Client: The target is bacterial homoserine kinase: MDSIRVFAPATVANVACGFDIFGFAVTSPGDIITLTRRDEPGVVITDIIGDGGRLPREADRNTAGIAIQTYLRHIKRTDVGVEAVLQKQMPLGSGLGSSAASAVAGVYAINELLGRPLTTRQLIPFAMEGERIACGSAHADNVGPSLLGGFVVIRSYSPLDVIRINTPATLFCTLVHPDIEVNTKDARFILKNEVSLKNTITQMGNVAGLIAGLMSPDYDLISRSLVDVIIEPVRSILIPEFNEVKQAAVDNGALGCSISGSGPSMFALSRDAETAERVGAAMQQAFLSVGITSEAYVSEINREGPKVILK

The starting minibinder is: MSKLEEKFEKYIERVMKVLREQEDDDDDDDLKELRRLLLEAYERTKGKKAKETWKELQKVAMEMFRKVIER

Predicted structure:
Amino acid sequence: MDSIRVFAPATVANVACGFDIFGFAVTSPGDIITLTRRDEPGVVITDIIGDGGRLPREADRNTAGIAIQTYLRHIKRTDVGVEAVLQKQMPLGSGLGSSAASAVAGVYAINELLGRPLTTRQLIPFAMEGERIACGSAHADNVGPSLLGGFVVIRSYSPLDVIRINTPATLFCTLVHPDIEVNTKDARFILKNEVSLKNTITQMGNVAGLIAGLMSPDYDLISRSLVDVIIEPVRSILIPEFNEVKQAAVDNGALGCSISGSGPSMFALSRDAETAERVGAAMQQAFLSVGITSEAYVSEINREGPKVILK
Amino acid sequence: MSKLEEKFEKYIERVMKVLREQEDDDDDDDLKELRRLLLEAYERTKGKKAKETWKELQKVAMEMFRKVIER
Repeated sequence: MDSIRVFAPATVANVACGFDIFGFAVTSPGDIITLTRRDEPGVVITDIIGDGGRLPREADRNTAGIAIQTYLRHIKRTDVGVEAVLQKQMPLGSGLGSSAASAVAGVYAINELLGRPLTTRQLIPFAMEGERIACGSAHADNVGPSLLGGFVVIRSYSPLDVIRINTPATLFCTLVHPDIEVNTKDARFILKNEVSLKNTITQMGNVAGLIAGLMSPDYDLISRSLVDVIIEPVRSILIPEFNEVKQAAVDNGALGCSISGSGPSMFALSRDAETAERVGAAMQQAFLSVGITSEAYVSEINREGPKVILK
Repeated sequence: MSKLEEKFEKYIERVMKVLREQEDDDDDDDLKELRRLLLEAYERTKGKKAKETWKELQKVAMEMFRKVIER
């Protein structure tokens, strides 16, 4: 196999109550990587499309490049040469897991190109290393769902224990990305290191309720569990009109609505596609009422994760 | 007052509410100063596009949170 194209999905991290421990994949948007074998050893990024020139093309500074290099060192195949073209289909710094999707696309593609010497789950550490080196942080809550698909729980980081759970057959995500930029390090910086016991107990109840609701399934339980009493009250100040956008989603039938990852994107969950589309339009209108344009994406929960694009 | 101006005022009030909840000190003079800085950011940008006002308000709010958290 001389060439391969792989799609890796965007993700919603945290999912209201599950800060740093929950994430799920969507079917759109995502990133595409094309890998082509070459005679000279090493990873060469020849083009990045859709980044506005902002991402480094040096493989050892790029999340996808680092993930592939780390993988090749691990399997003792640094003799392998590949050229990479990365197509970014989502904005940088958007709360949609953009850097994680690129890392996942890269490591999934090279593993497929070389005949799958490792399992998909074994690829997680390499994608996380790409994020750690390039972005300064290695969080499995975007990498996990982007690579494994579905809804993921990070039960533990040390040792890493990533659990995939079932979700209802019909569950739709609306993502709305307002034309605002939020730096992930700044978004984490405003969070206190201490939380009251009362809020801790409430949040633990919401975590348990959301998992129980998803697995039952029980949409009413999902809806009343999509509550973040710790992070959202502070981080919502980074998003103009947050309360009104959230209310617009709920008023139009969303089960719940919160910040996607570190933001500024917001997500909403709905029972069907028509509701998810109406929710997206309502959220966009709420942003527009204060002079903020936005992009909306509607999809089911992506249970498959990355896929090889034929031809 | 326009609907957009009312939205900026509501945002300032929301930032002040969150700051109060993170602050154990009852010193109203400190909070009044923080509110004044947000109002100044609004005043110096209000003749521009709404996005520029939002960006400046967000920037000032972040600086305030950094100061409160680092204390």

Consultant: All structures here are modelled, and the effects on binding are predictions that no experiment has tested.

Client: What happens when the binder takes R14K, Q58K and I69L?

Consultant: The mutant ranks far lower than the starting design, which remains the parent. In the parent, R14 hydrogen-bonds to the target backbone at S236 and I239, Q58 does so at L238, and I69 rests against target I190. The mutant cannot be placed reliably, so its contacts offer no explanation.

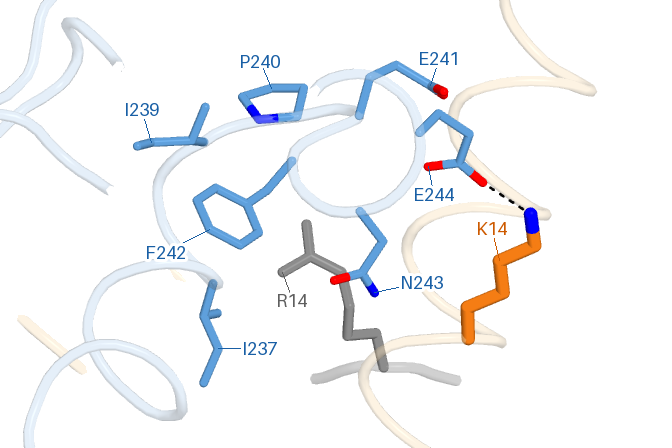
R14K near target I237, I239 and N243, with the old side chain gray, the new one orange and target residues blue. Each close-up shows one of several predicted models, with close polar atoms joined by dashes; the text follows the consensus of the predictions, so the two can differ.

Client: What about Q22V, Q58K and M62E?

Consultant: The modelled interface deteriorates sharply. V22 keeps contact with target K192, while position 58 shifts its backbone hydrogen bond from target L238 to E181. On binder helix 3, E62 loses methionine's contact with target I190 and puts negative charge beside target D186. Repulsion is plausible, although no mutation is isolated.

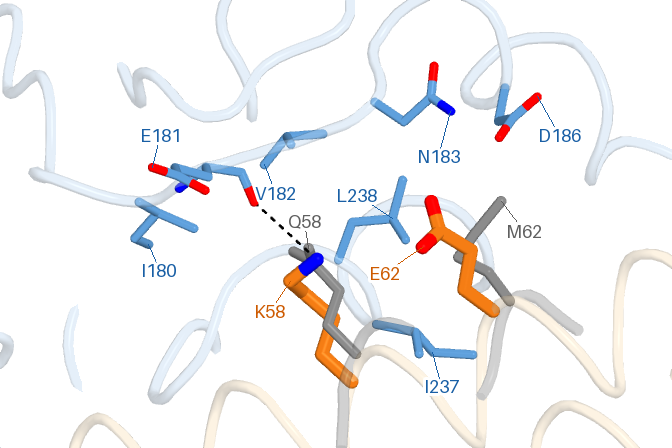
Q58K and M62E with target E181, D186 and L238.

Client: And R66W alone?

Consultant: It is predicted to be beneficial, and this mutant becomes the parent. R66, on helix 3, forms a salt bridge with target D186 and touches F189. Tryptophan hydrogen-bonds to that aspartate and lies against target K185 and F189. Its broad ring probably suits this surface, even though neighbouring binder residues lose contact with target I190.

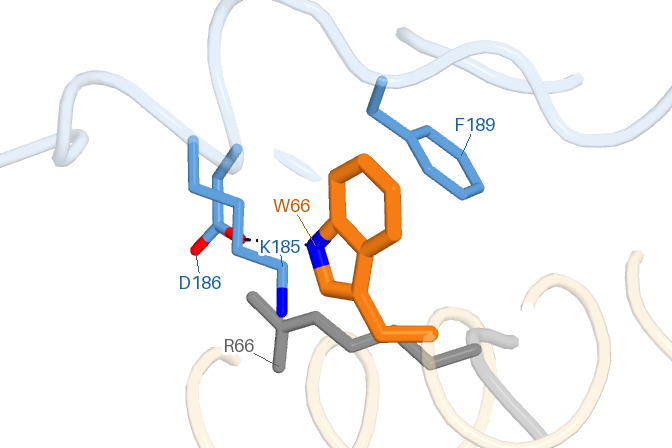
R66W beside target K185, D186 and F189.

Client: How do R14E, Q22V and D24G fare?

Consultant: That mutant is expected to be a much weaker binder. On helix 1, E14 loses arginine's bonds to the target backbone, which a carboxylate cannot donate, and binder Y11 and V15 lose their packing against target I237. V22 still meets target K192, which loop residue D24 only grazed before becoming glycine. Position 14 is the likeliest cause.

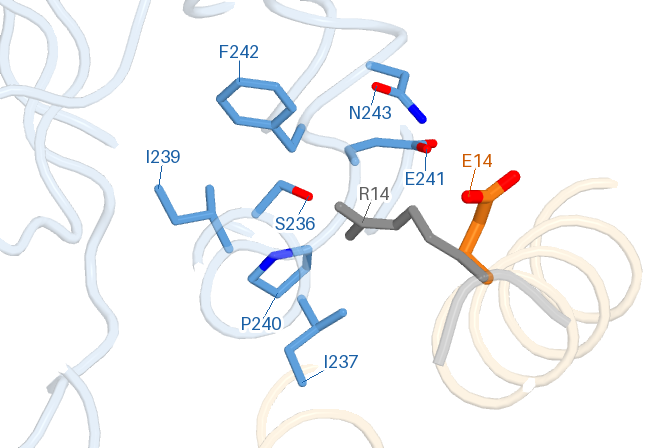
R14E with target S236, I237 and N243.

Client: What do L4Q, V18K and E70L do?

Consultant: They are predicted to diminish binding greatly, and the binder sits differently. Position 4 moves from target V290 to G291, K18 gives up valine's contacts with target V234 and I237, and L70 loses a salt bridge to target K185. A charge may fit poorly against that hydrophobic patch at 18, but the changed pose blurs individual effects.

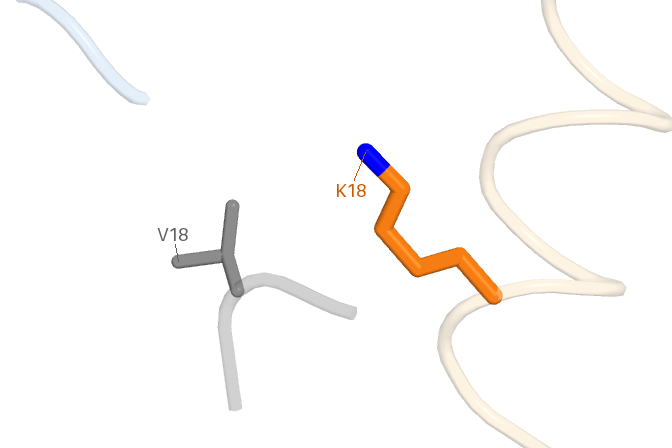
V18K, with the old binder overlaid on the new pose and no target residue near enough to draw.

Client: What does R14K do by itself?

Consultant: It ranks lower than the parent. Lysine hydrogen-bonds to target S236 and N243 but loses the backbone bonds at S236 and I239. Since the charge is unchanged, the site seems to favor arginine's branched group, which can span neighbouring carbonyls.

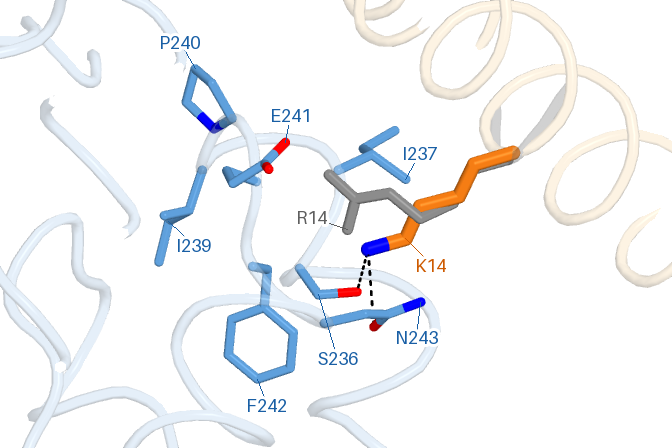
R14K among target S236, I239 and N243.

Client: And R14K together with Q22Y and E70D?

Consultant: The combination is predicted to be deleterious. K14 again lacks the backbone bonds. Y22 gains a bond to the backbone of target I190, while the shorter D70 touches target F189 and no longer pairs with K185. R14K alone already ranks lower, so the others' effects are unclear.

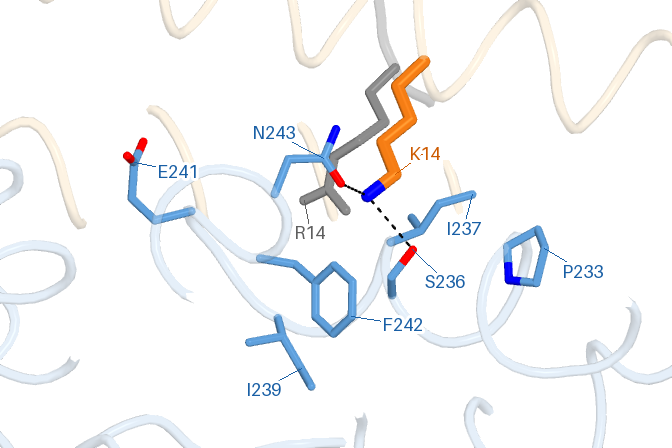
R14K alongside target S236, I237 and N243.

Client: How about K10R, V15L and W66Y?

Consultant: The modelled interface deteriorates. R10 gains a salt bridge with target E244, L15 stays against target I237, and Y66 keeps target D186 and F189 but loses K185. Elsewhere, binder R14 and W54 lose backbone bonds to target I239 and V290, respectively. Those losses may outweigh the new charge pair.

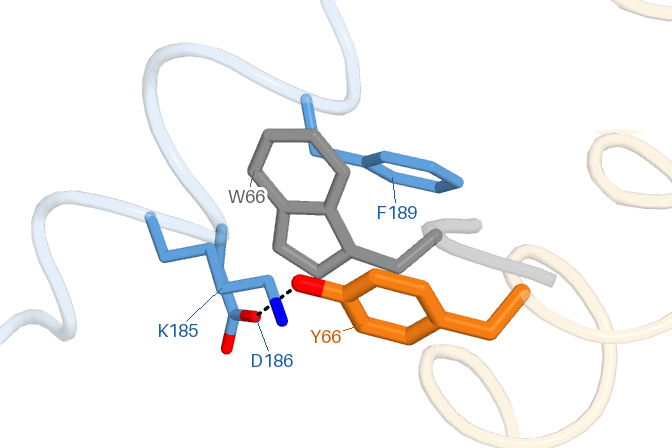
W66Y with target K185, D186 and F189.

Client: What is the effect of K51S?

Consultant: A much weaker binder is expected. K51, on helix 3, forms a salt bridge with D179 in a target loop, whereas the short, neutral serine only brushes target G291. Binder M62 also shifts its contacts. As the sole mutation, it suggests that the salt bridge helps anchor this helix.

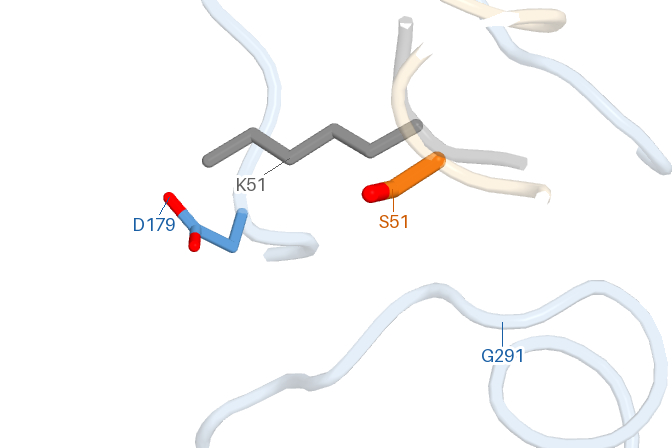
K51S near target D179 and G291.

Client: What comes of E23H, W54F and M62I?

Consultant: The modelled interface improves, and all three mutations enter the parent. F54 stays against target P240 and V290 without tryptophan's backbone hydrogen bond. I62 keeps target D186 and L238, trading F189 and I237 for I190. Loop position 23 makes no lasting contact either way. Binder K51 and Q58 gain bonds to the target backbone, so helix 3 may sit better, but no single mutation can take the credit.

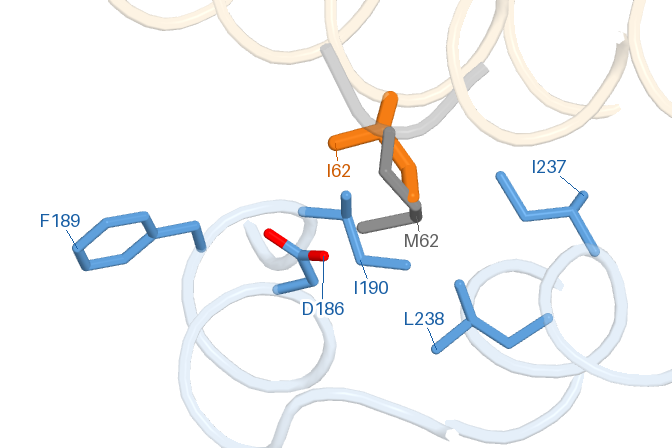
M62I among target D186, I190 and L238.

Client: And K10D?

Consultant: It is predicted to diminish binding. K10, on helix 1, only skims target E244, and aspartate places a like charge beside it. Binder Q58 also loses its bond to the backbone of target I237. Repulsion apparently matters even at the rim.

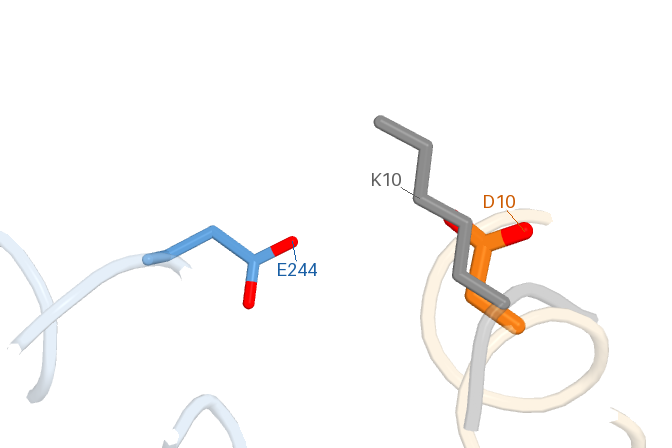
K10D beside target E244.

Client: What about Q22V, K51S and K55R?

Consultant: This mutant ranks lower. V22 keeps its backbone hydrogen bond to target K192 but no longer nestles against that residue or target V234. S51 loses target D179 and I180, and position 55 makes no consistent contact before or after. The missing salt bridge probably contributes, though the contacts don't explain why the drop is smaller than for K51S alone in the earlier parent.

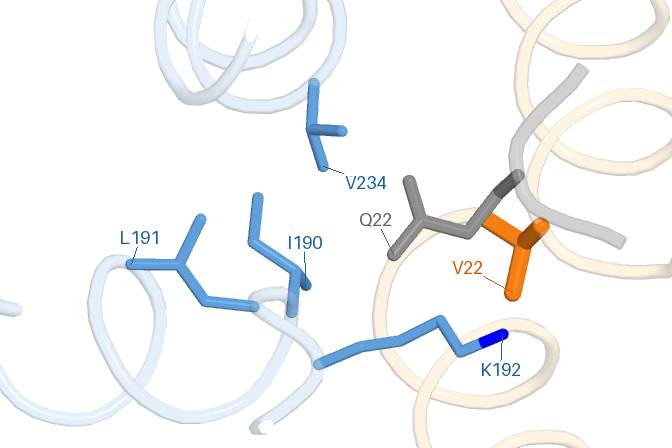
Q22V near target K192 and V234.

Client: How do V15D, Q58I and I62V turn out?

Consultant: They are predicted to be strongly deleterious, and no dependable pose emerges, so any reason is conjecture. V15D puts charge where valine meets target I237. Q58I removes the side chain that bonds to the target backbone at I237 and L238, and I62V shortens the group touching target I190.

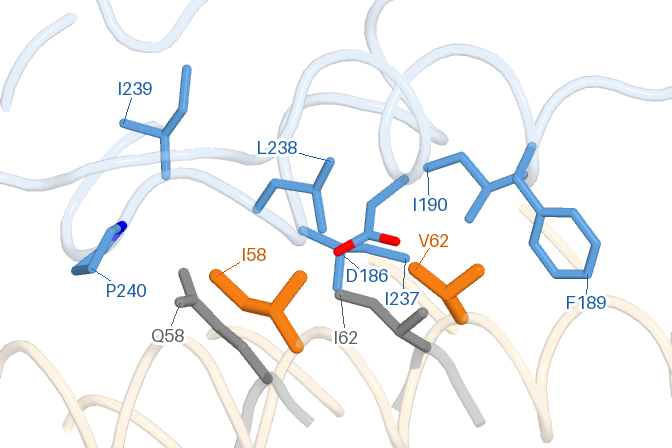
I62V and Q58I with target I190, I237 and L238.

Client: And Y11M, R14H and F65W?

Consultant: The mutant ranks far below the parent. M11 touches target P240 in place of tyrosine's packing and backbone bond at I237. H14, like lysine, bonds to target S236 and N243 but misses the backbone. W65 adds a backbone bond at target I190, which seemingly cannot offset the losses on helix 1.

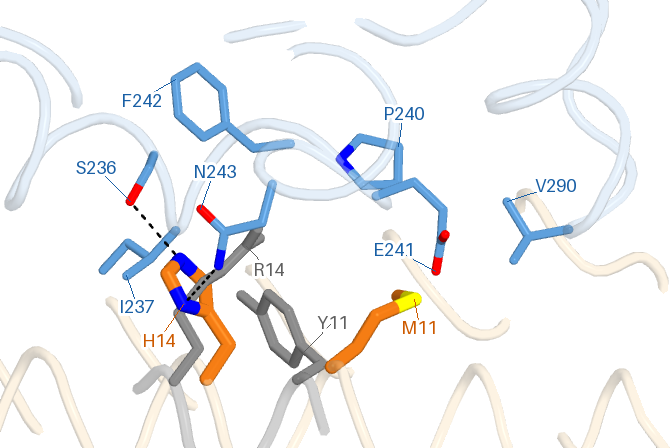
R14H and Y11M with target S236, I237, P240 and N243.

Client: Which design is best overall?

Consultant: The one carrying E23H, W54F, M62I and R66W. It ranks far higher than the start, and its interface is predicted with confidence.

Its sequence is: MSKLEEKFEKYIERVMKVLREQHDDDDDDDLKELRRLLLEAYERTKGKKAKETFKELQKVAIEMFWKVIER

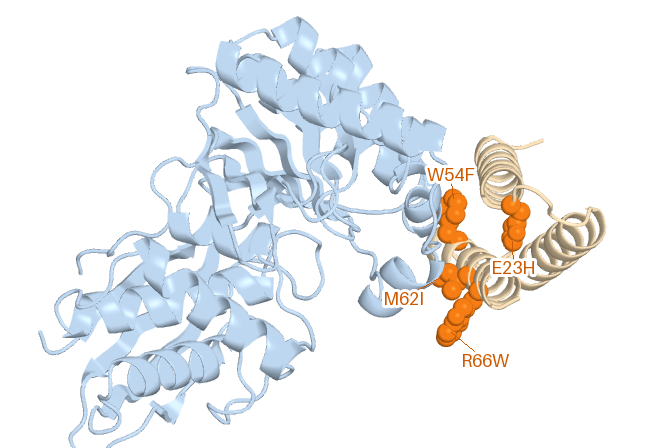
The whole final complex, with the target pale blue, the binder pale orange and side chains that differ from the start as orange spheres.

Client: What does this target want from a binder?

Consultant: The predictions favor hydrogen bonds to the target backbone from S236 to I239, supplied by binder Y11, R14 and Q58, and a salt bridge from binder K51 to target D179. Single mutations directly support arginine at 14, lysine at 51 and tryptophan at 66, against target F189.

Around these they favor hydrophobic side chains, though that evidence comes from combined mutations: binder V15 and V18 on target I237, binder F54 on target P240 and V290, and binder I62, F65 and I69 around target I190. They disfavor replacing R14, even with lysine, and shortening K51 to serine. Acids facing target E244 are also disfavored, as probably are an acid at binder position 62 and charges at 15 or 18.